# A helical minibinder on the basic face of a RelE-family toxin

## The site and the starting interface

The most distinctive residue of this site is a tyrosine on a helix near the toxin's C-terminal end, an aromatic ring set among arginines and lysines. The target is a type II toxin-antitoxin system RelE-family toxin from Cytophagales. Toxins of this family typically cleave messenger RNA. No laboratory data entered this account: structures and binding effects alike are computed predictions.

Target sequence: MDSGIEPKHYTVQFDETALSDLKSLPKQAQAQILKAAKKLVQLARPSGSRQLKGYEKLYRLRTGDYRIIYAIENDILTVLIVAIGDRKQVYEDLSRRINR

Starting binder sequence: DLYARFLRVQRRLVRAAEAQGRRAAVNAGYDILEEFLDRMADLFDAYDALAAGASREERRRLDAERRRGEREIFEELRARLERRLEELRRRQ

The two are predicted to dock like this:
Amino acid sequence: MDSGIEPKHYTVQFDETALSDLKSLPKQAQAQILKAAKKLVQLARPSGSRQLKGYEKLYRLRTGDYRIIYAIENDILTVLIVAIGDRKQVYEDLSRRINR
Amino acid sequence: DLYARFLRVQRRLVRAAEAQGRRAAVNAGYDILEEFLDRMADLFDAYDALAAGASREERRRLDAERRRGEREIFEELRARLERRLEELRRRQ
């Protein structure tokens, strides 16, 4: 679709759960995840990101063994990270959100 | 909702594989889930591109085609999960 080449920058925020997830990881993993999340400032849907069509406005970005789950709020140019973890943690969390 | 239904089947496989200590089967369960998520996203992106500028009638037809594609992806990958579940049961 559109190239996405534009001056717009997104503010990247972590909700409390995602911040706790991040802090629970080894420092090297934290740095890796923050580096991946930094890419979202300039491009909220980079090539490694996929929309989770079963969830309203949620996206998944992969970095190594980790997954970052986030929402895009275009009206306020904000990316909100809502979950971080390995595949088991992330997808079990998503399963609980669907199966409640 | 196809996502919820798919996740339930995938959790059954992963839990059974974990109970038997079968790491390869656990990994396969997550690989298949991520394939499902990726193919669903690609399908929607393809039909969104086709629907750009489409008439209301053409959009309805494209939506029906997309829904058929969703069911096909779901059934194919669900069958792969079920086959692995059956394999685990036979080893018990």

The tyrosine is the target's Y91. In the starting model, Y30, L33, E34 and L37 on helix 2 of the binder surrounded it. Binder acids D31, E34, D38 and D42 paired with target arginines, F44 lay against the target's K53, and Y3 and A4 on helix 1 reached K53, G54 and I98. Each step below was made on the running best, the most favorable design so far.

## Around Y91 and K53

The first step combined L to F at position 7 on helix 1 with Y to F at position 30 and F to Y at position 44, both on helix 2. For the binder in complex with the target, this variant was predicted to be an affinity-enhancing change, and it became the running best. L7 had only grazed the target's Y55, S95 and I98, whereas F7 packed against Y91, S95 and I98. Positions 30 and 44 kept their contacts, with R87, K88 and Y91 and with K53 respectively. The broader aromatic side chain at position 7 probably helped, though the edits were not separated.

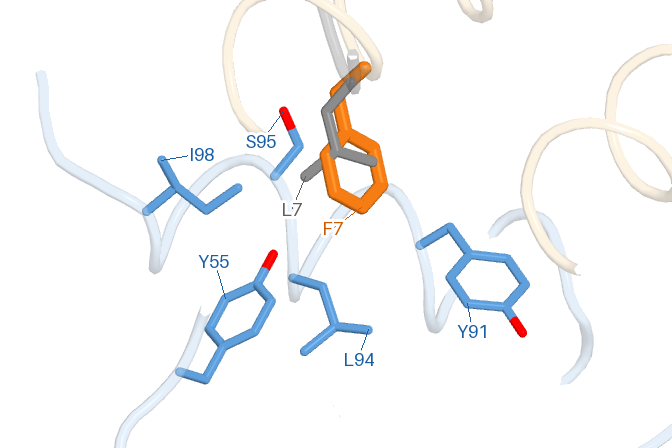
Close-up of L to F at position 7, with the old side chain gray, the new one orange and target residues Y55, Y91, L94, S95 and I98 blue. Each close-up shows one of several predicted models, with close polar atoms joined by dashes; the discussion ignores those that don't recur across predictions.

The second step paired F to L at position 30 with Y to V at position 44. Together they appeared inconsequential for binding, on the prediction, and the running best stood. L30 kept R87 and K88 but lost Y91; V44 still covered K53. Elsewhere, the binder's E18 and A41 gained packing on K88 and K53, and D45 gained a salt bridge with K53. These additions may have offset the lost aromatic contact.

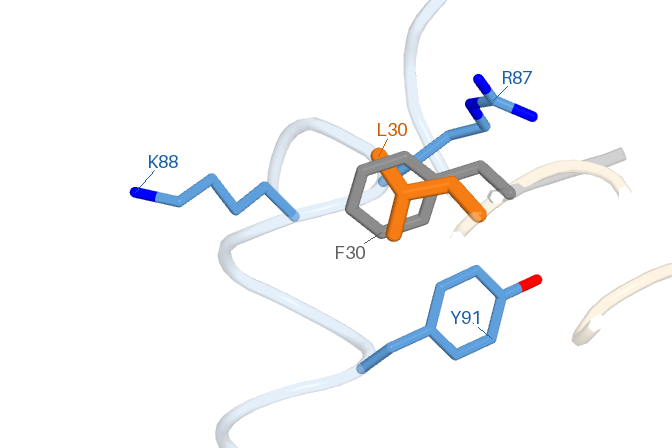
Close-up of F to L at position 30, with target residues R87, K88 and Y91.

The third step joined D to N at position 1, in the loop before helix 1, to L to A at position 37 and Y to H at position 44 on helix 2. On this prediction, the edits would make binding no different, so none was carried forward. N1 packed against I98, which D1 had only brushed, and the side chain of Y3 gained a hydrogen bond to the backbone of K53. H44 kept K53, but A37 gave up L52 and Y91 for a marginal touch on R60. Alanine was probably too small to span that gap, with the gains elsewhere compensating.

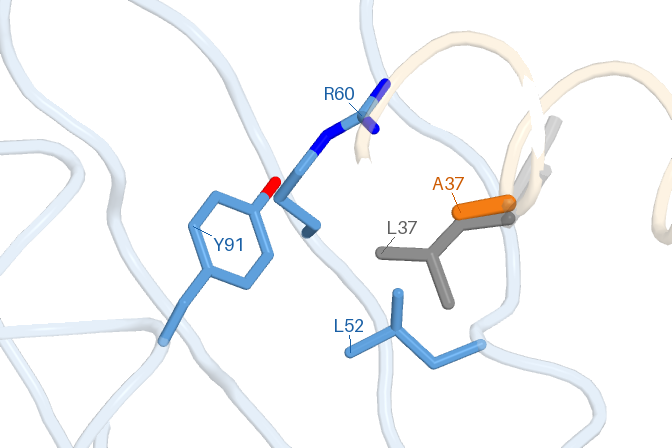
Close-up of L to A at position 37, with target residues L52, R60 and Y91.

The fourth step changed F to V at position 30 and L to A at position 33, neighbors on helix 2. The pair was predicted to weaken binding to the target greatly, and the running best was kept. F30 had covered R87, K88 and Y91, and L33 had packed on Y91. The variant could not be placed reliably, so its contacts cannot be read. Both edits removed nonpolar bulk near Y91, a likely reason for the drop.

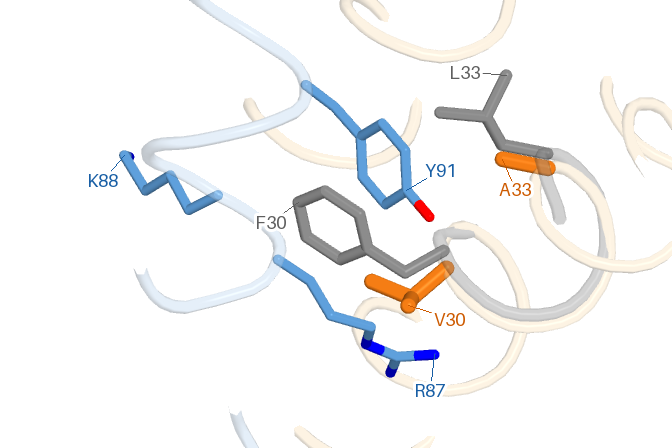
Close-up of F to V at position 30 and L to A at position 33, the variant laid onto the earlier design's pose, with target residues R87, K88 and Y91.

## The N-terminal loop and helix 1

The fifth step combined D to N at position 1 with A to Q at position 16 on helix 1. For the binder in complex with the target, this was predicted to be an affinity-enhancing variant, and both edits were carried forward. N1 again packed on I98, while position 16 had no lasting contact before or after. D45 also gained a salt bridge with K53. An uncharged asparagine plausibly suits nonpolar I98 better than an aspartate does, but the pair was not split.

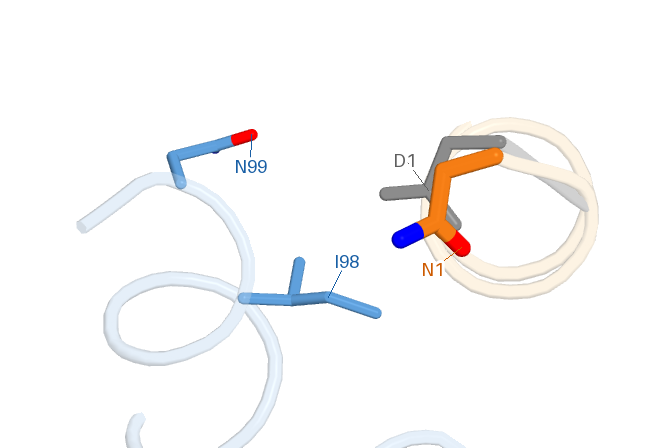
Close-up of D to N at position 1, with target residues I98 and N99.

The sixth step changed R to P at position 8 and R to Q at position 11, both on helix 1. The pair appeared beneficial to binding, as modelled, and became part of the running best. R11 had scarcely met the target's S95; Q11 formed a hydrogen bond with it. Position 8 made no lasting contact in either form, so the contacts do not show what proline contributed. F7 gained L94, while D38 lost a salt bridge with R50. The new polar contact at S95 may explain part of the gain.

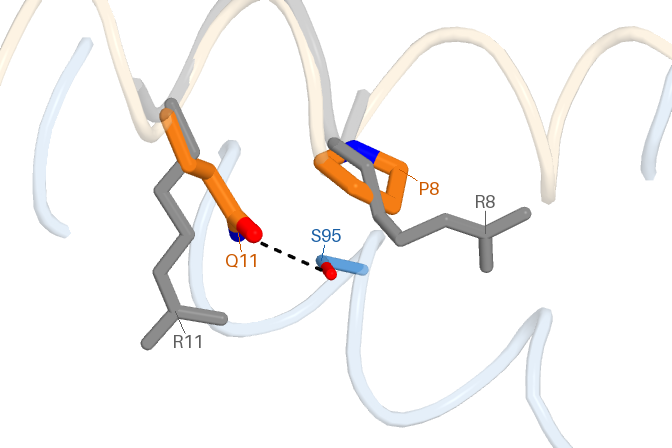
Close-up of R to Q at position 11 and R to P at position 8, with target residue S95.

## The acidic stripe of helix 2

The seventh step took three acids on helix 2: D to M at position 31, D to E at position 38 and D to Q at position 42. On this prediction, the edits would make binding much weaker, and they were dropped. The aspartates had formed salt bridges with R87, R60 and R50 respectively. No dependable arrangement emerged for the variant. Two of the edits removed a negative charge facing an arginine, which probably contributed.

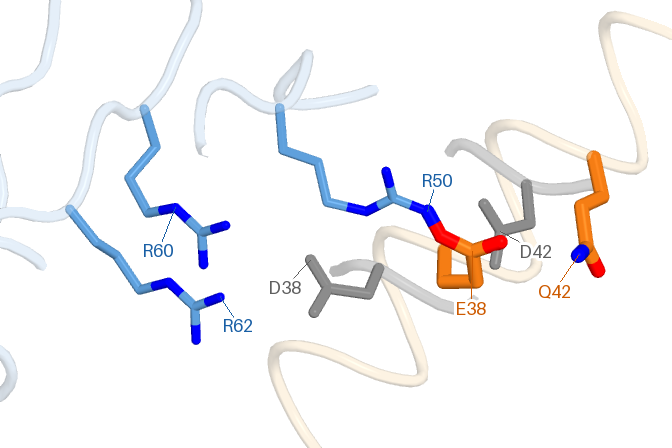
Close-up of D to E at position 38 and D to Q at position 42, with target residues R50, R60 and R62.

The eighth step combined A to Y at position 4 on helix 1 with D to E at position 31 and A to Y at position 41 on helix 2. The set was predicted to weaken binding to the target severely, leaving the running best in place. A4 had packed on I98, A41 had lightly touched R50, Q51 and K53, and D31 had paired with R87. The model lost its certainty about the complex. Two bulky tyrosines in place of small alanines may have crowded the interface.

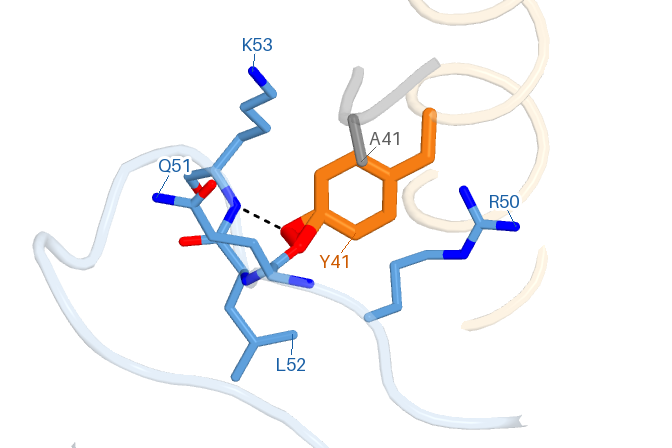
Close-up of A to Y at position 41, with target residues R50, Q51, L52 and K53.

The ninth step changed F to V at position 7, A to E at position 41 and D to E at position 42. For the binder in complex with the target, this was predicted to be a strongly affinity-reducing variant, and it was set aside. V7 kept only a faint touch on S95, where F7 had packed against Y91, L94 and S95; N1 and A4 also lost I98. Meanwhile E41 packed on R50 and K53, and E42 preserved the salt bridge with R50. The smaller, non-aromatic valine is a plausible cause, though not an isolated one.

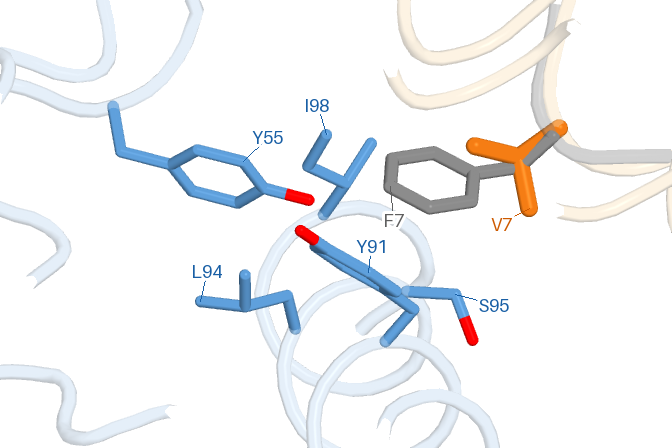
Close-up of F to V at position 7, with target residues Y55, Y91, L94, S95 and I98.

## Both helices across the aromatic patch

The tenth step combined Y to E at position 3 on helix 1 with F to M at position 30 and L to P at position 37 on helix 2. Together they appeared highly detrimental to binding, by prediction, and the running best remained. Y3 had packed on K53, G54 and I98, F30 on R87, K88 and Y91, and L37 on Y91. None of the replacements could be located with assurance. Proline generally disrupts a helix when placed well inside it, so position 37 may have mattered most, but this step cannot prove it.

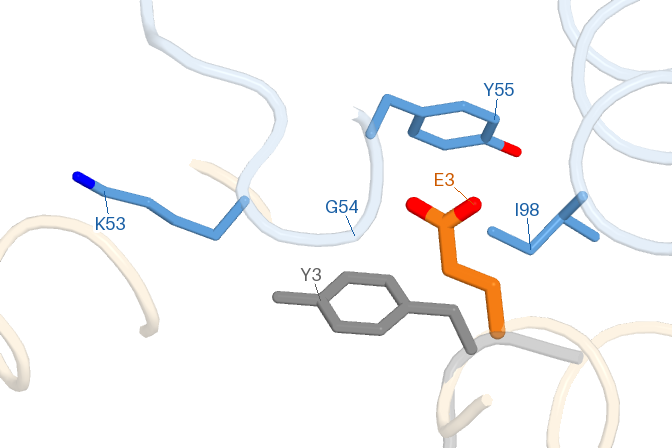
Close-up of Y to E at position 3, the variant laid onto the earlier design's pose, with target residues K53, G54, Y55 and I98.

The eleventh step changed L to F at position 37 and M to A at position 40, on helix 2, with R to A at position 90 on helix 3. On this prediction, the edits would make binding stronger, and all three entered the running best. F37 packed against L52, Y55 and Y91, where L37 had reached only Y91. A40 settled on K53, which M40 had merely skimmed, and A41 gained R50. Position 90 had no lasting contact in either form. Y3 lost I98 and F7 lost Y91. The larger aromatic at position 37 probably helped, but shares the credit.

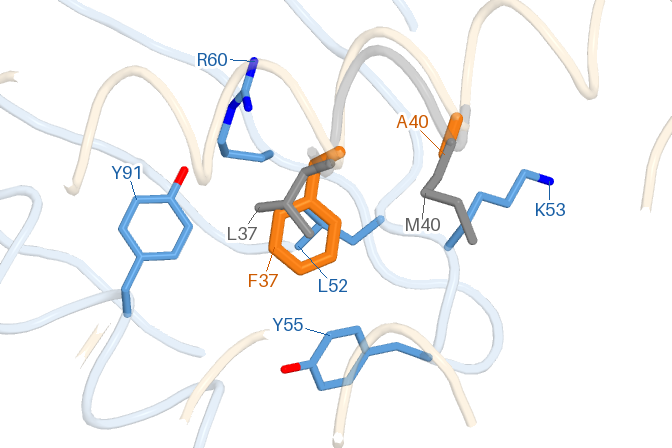
Close-up of L to F at position 37 and M to A at position 40, with target residues L52, K53, Y55, R60 and Y91.

The twelfth step paired L to F at position 33 with F to I at position 37. These edits were predicted to weaken binding to the target by a large margin, and neither was kept. F33 still packed on Y91, but I37 lost Y55, and A40 lost K53. There were gains too: N1's side chain bonded to the backbone of G54, Y3 packed on Y55, and E34 paired with R60. Losing the aromatic ring at position 37 may have hurt, yet the contacts do not account for so large a fall.

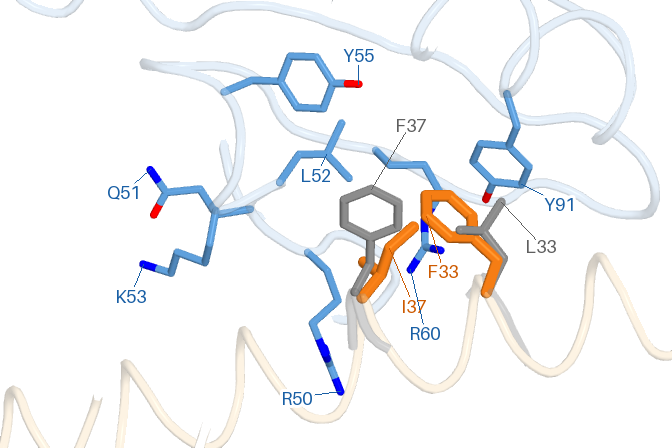
Close-up of F to I at position 37 and L to F at position 33, with target residues R50, Q51, L52, K53, Y55, R60 and Y91.

## F7, E34 and their neighbors

The thirteenth step joined N to I at position 1, F to W at position 7 and E to L at position 34. For the binder in complex with the target, this was predicted to be a markedly affinity-reducing variant, so the running best stood. E34 had formed salt bridges with R67 and R87 and a hydrogen bond with Y91; N1 had met I98 and the backbone of N99, and F7 had met L94, S95 and I98. The new complex had no trustworthy placement. Leucine cannot supply the negative charge that faced two arginines, a likely contributor.

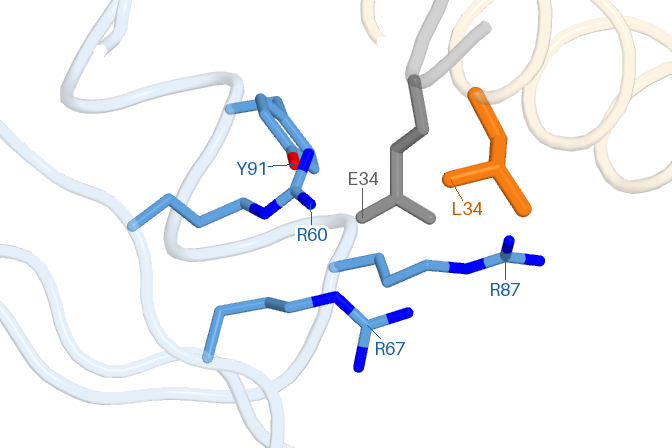
Close-up of E to L at position 34, the variant laid onto the earlier design's pose, with target residues R60, R67, R87 and Y91.

The fourteenth step changed F to W at position 7 and Y to E at position 44. The pair appeared severely detrimental to binding in the computed comparison and was not carried forward. F7 had packed on L94, S95 and I98, and Y44 on K53. The modelled arrangement became unreliable. Tryptophan may simply be too large for the space phenylalanine filled; a glutamate near K53 would not by itself seem unfavorable.

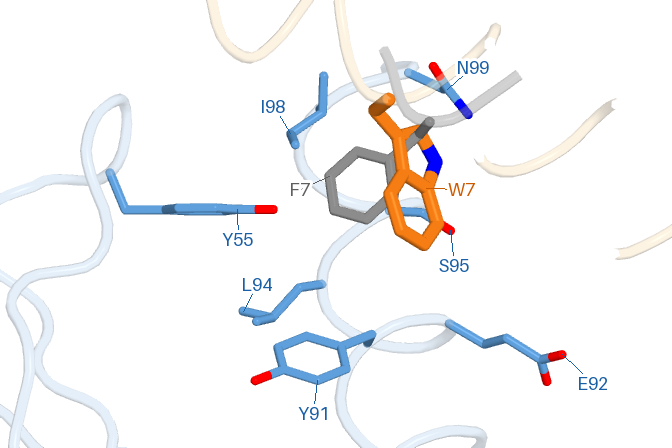
Close-up of F to W at position 7, with target residues Y55, Y91, E92, L94, S95, I98 and N99.

The fifteenth step combined F to N at position 7, E to F at position 34 and F to Y at position 37. On this prediction, the edits would make binding far weaker, and the running best was retained. They replaced the nonpolar contact with L94 and I98, the charged pairing with R67 and R87, and the aromatic packing on L52, Y55 and Y91. The variant's position stayed uncertain. Swapping a nonpolar side chain for a polar one at position 7, and the reverse at position 34, probably mismatched both surfaces.

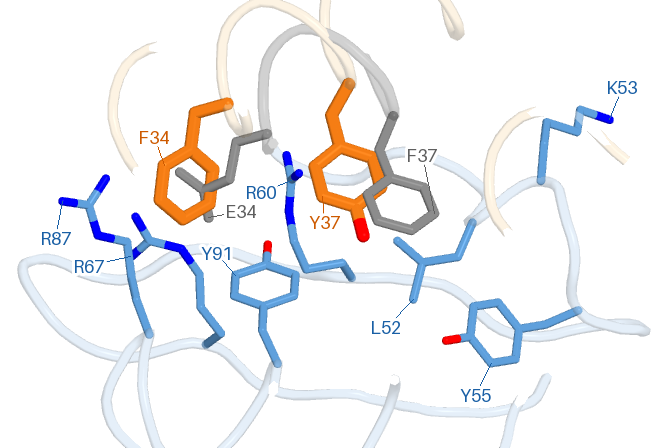
Close-up of E to F at position 34 and F to Y at position 37, the variant laid onto the earlier design's pose, with target residues L52, K53, Y55, R60, R67, R87 and Y91.

## S95 and R87

The sixteenth step paired Q to G at position 11 on helix 1 with N to K at position 27 on helix 2. The two were predicted to weaken binding to the target drastically, and both were left out. The binder moved to a different pose, in which G11 lightly touched the target's T11 and Q13. Q11 had bonded to S95, and N27 had just met R87; K27 found no lasting partner. Glycine has no side chain with which to replace the bond to S95, a possible reason for the shift.

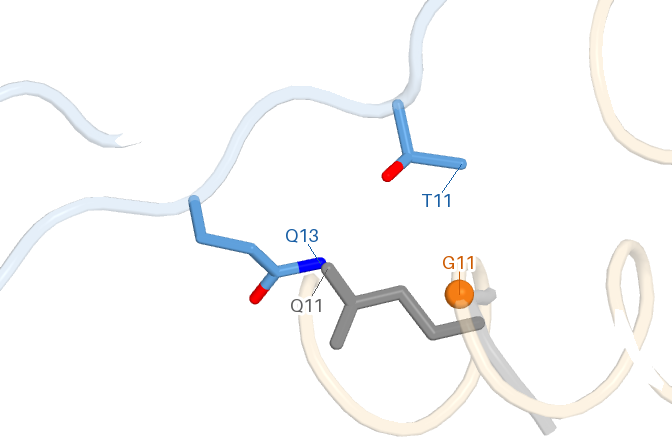
Close-up of Q to G at position 11, the old binder laid onto the new pose, with target residues T11 and Q13.

The seventeenth step changed F to Y at position 7 and D to S at position 31. For the binder in complex with the target, this was predicted to be a sharply affinity-reducing variant, and the running best did not change. Y7 packed on and hydrogen-bonded to S95 but lost L94 and I98, while Q11 lost its bond to S95. S31 only brushed R87, although F30 gained E92 and E34 gained R60. Uncharged serine could not replace the salt bridge with R87, which may have contributed.

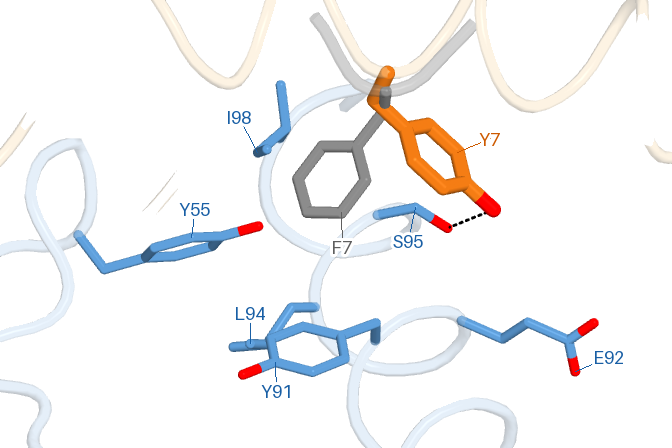
Close-up of F to Y at position 7, with target residues Y55, Y91, E92, L94, S95 and I98.

## Back along the acidic stripe

The eighteenth step combined F to L at position 7, E to A at position 34 and D to I at position 42. The set appeared profoundly detrimental to binding, on the prediction, and was discarded. F7 had covered L94, S95 and I98, E34 had held R67, R87 and Y91, and D42 had paired with R50. The replacements had no settled placement. Two negative charges opposite arginines were gone, a probable part of the loss.

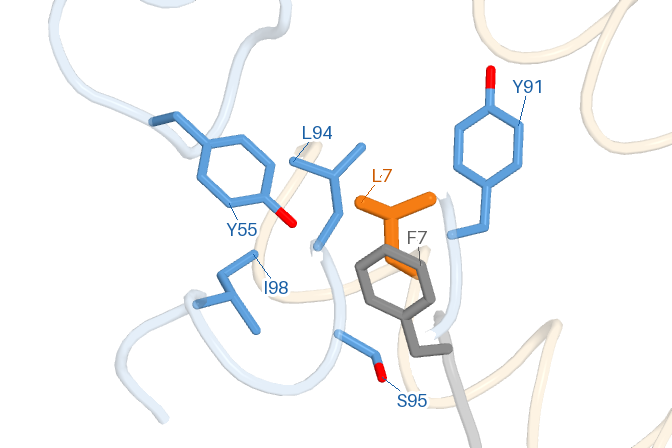
Close-up of F to L at position 7, the variant laid onto the earlier design's pose, with target residues Y55, Y91, L94, S95 and I98.

The nineteenth step changed E to D at position 34 and D to P at position 45, both on helix 2. On this prediction, the edits would make binding weaker, plainly though less drastically than in many other steps, and the running best held. D34 kept R67, R87 and Y91 and added salt bridges with R60 and R62. P45 lost a faint touch on the target's R45, A40 lost K53, and F7 gained Y91. The contacts do not clearly explain the decline.

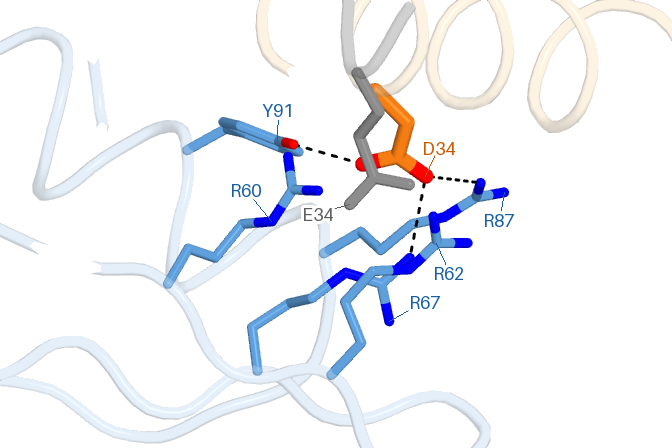
Close-up of E to D at position 34, with target residues R60, R62, R67, R87 and Y91.

## The overall best design

The overall best was the design from the eleventh step, predicted to bind far more strongly than the start. It carried F7, F30, Y44, N1, Q16, P8, Q11, F37, A40 and A90.

Final binder sequence: NLYARFFPVQQRLVRQAEAQGRRAAVNAGFDILEEFFDRAADLYDAYDALAAGASREERRRLDAERRRGEREIFEELRARLERRLEELRARQ

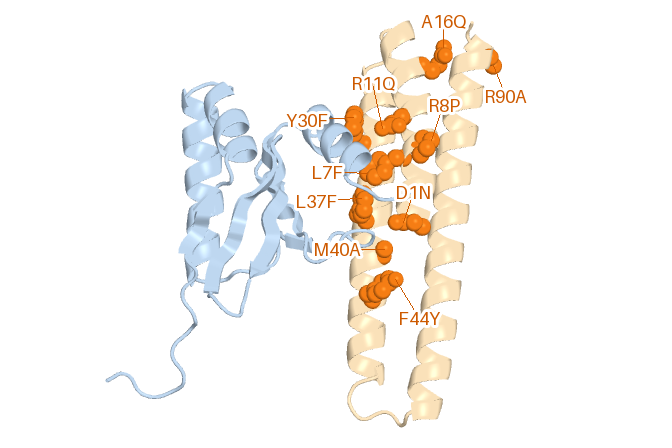
The whole final complex, with the target pale blue, the binder pale orange and the side chains that differ from the start shown as orange spheres.

## What this target wants from a binder

The predictions favor an aromatic and nonpolar core flanked by acids. Around the target's Y91, they favor phenylalanine at binder positions 30 and 37 and leucine at 33. Leucine at 30 and alanine at 37 each appeared in a predicted neutral combination, so some slack exists. At position 7, phenylalanine suits L94, S95 and I98; valine, leucine, tyrosine, tryptophan and asparagine all appeared in much weaker predicted variants, though always with other edits.

Opposite the target's arginines, the predictions favor keeping negative charge: D31 for R87, E34 for R67 and R87, D38 for R60 and D42 for R50. Charge alone may not suffice, since variants with aspartate at 34 or glutamate at 31, 38 or 42 also fell, again in company.

At the edges, asparagine at position 1 and glutamine at position 11 suit I98 and S95. Small alanines at 4, 40 and 41 fit close to the target, and the larger side chains tried at 4 and 41 came with large predicted losses. Position 44 is more forgiving: phenylalanine, tyrosine, valine and histidine all covered K53. What the predictions advise against is trimming the core around Y91, neutralizing the acids or placing proline within helix 2, with the caution that no edit was ever tested alone.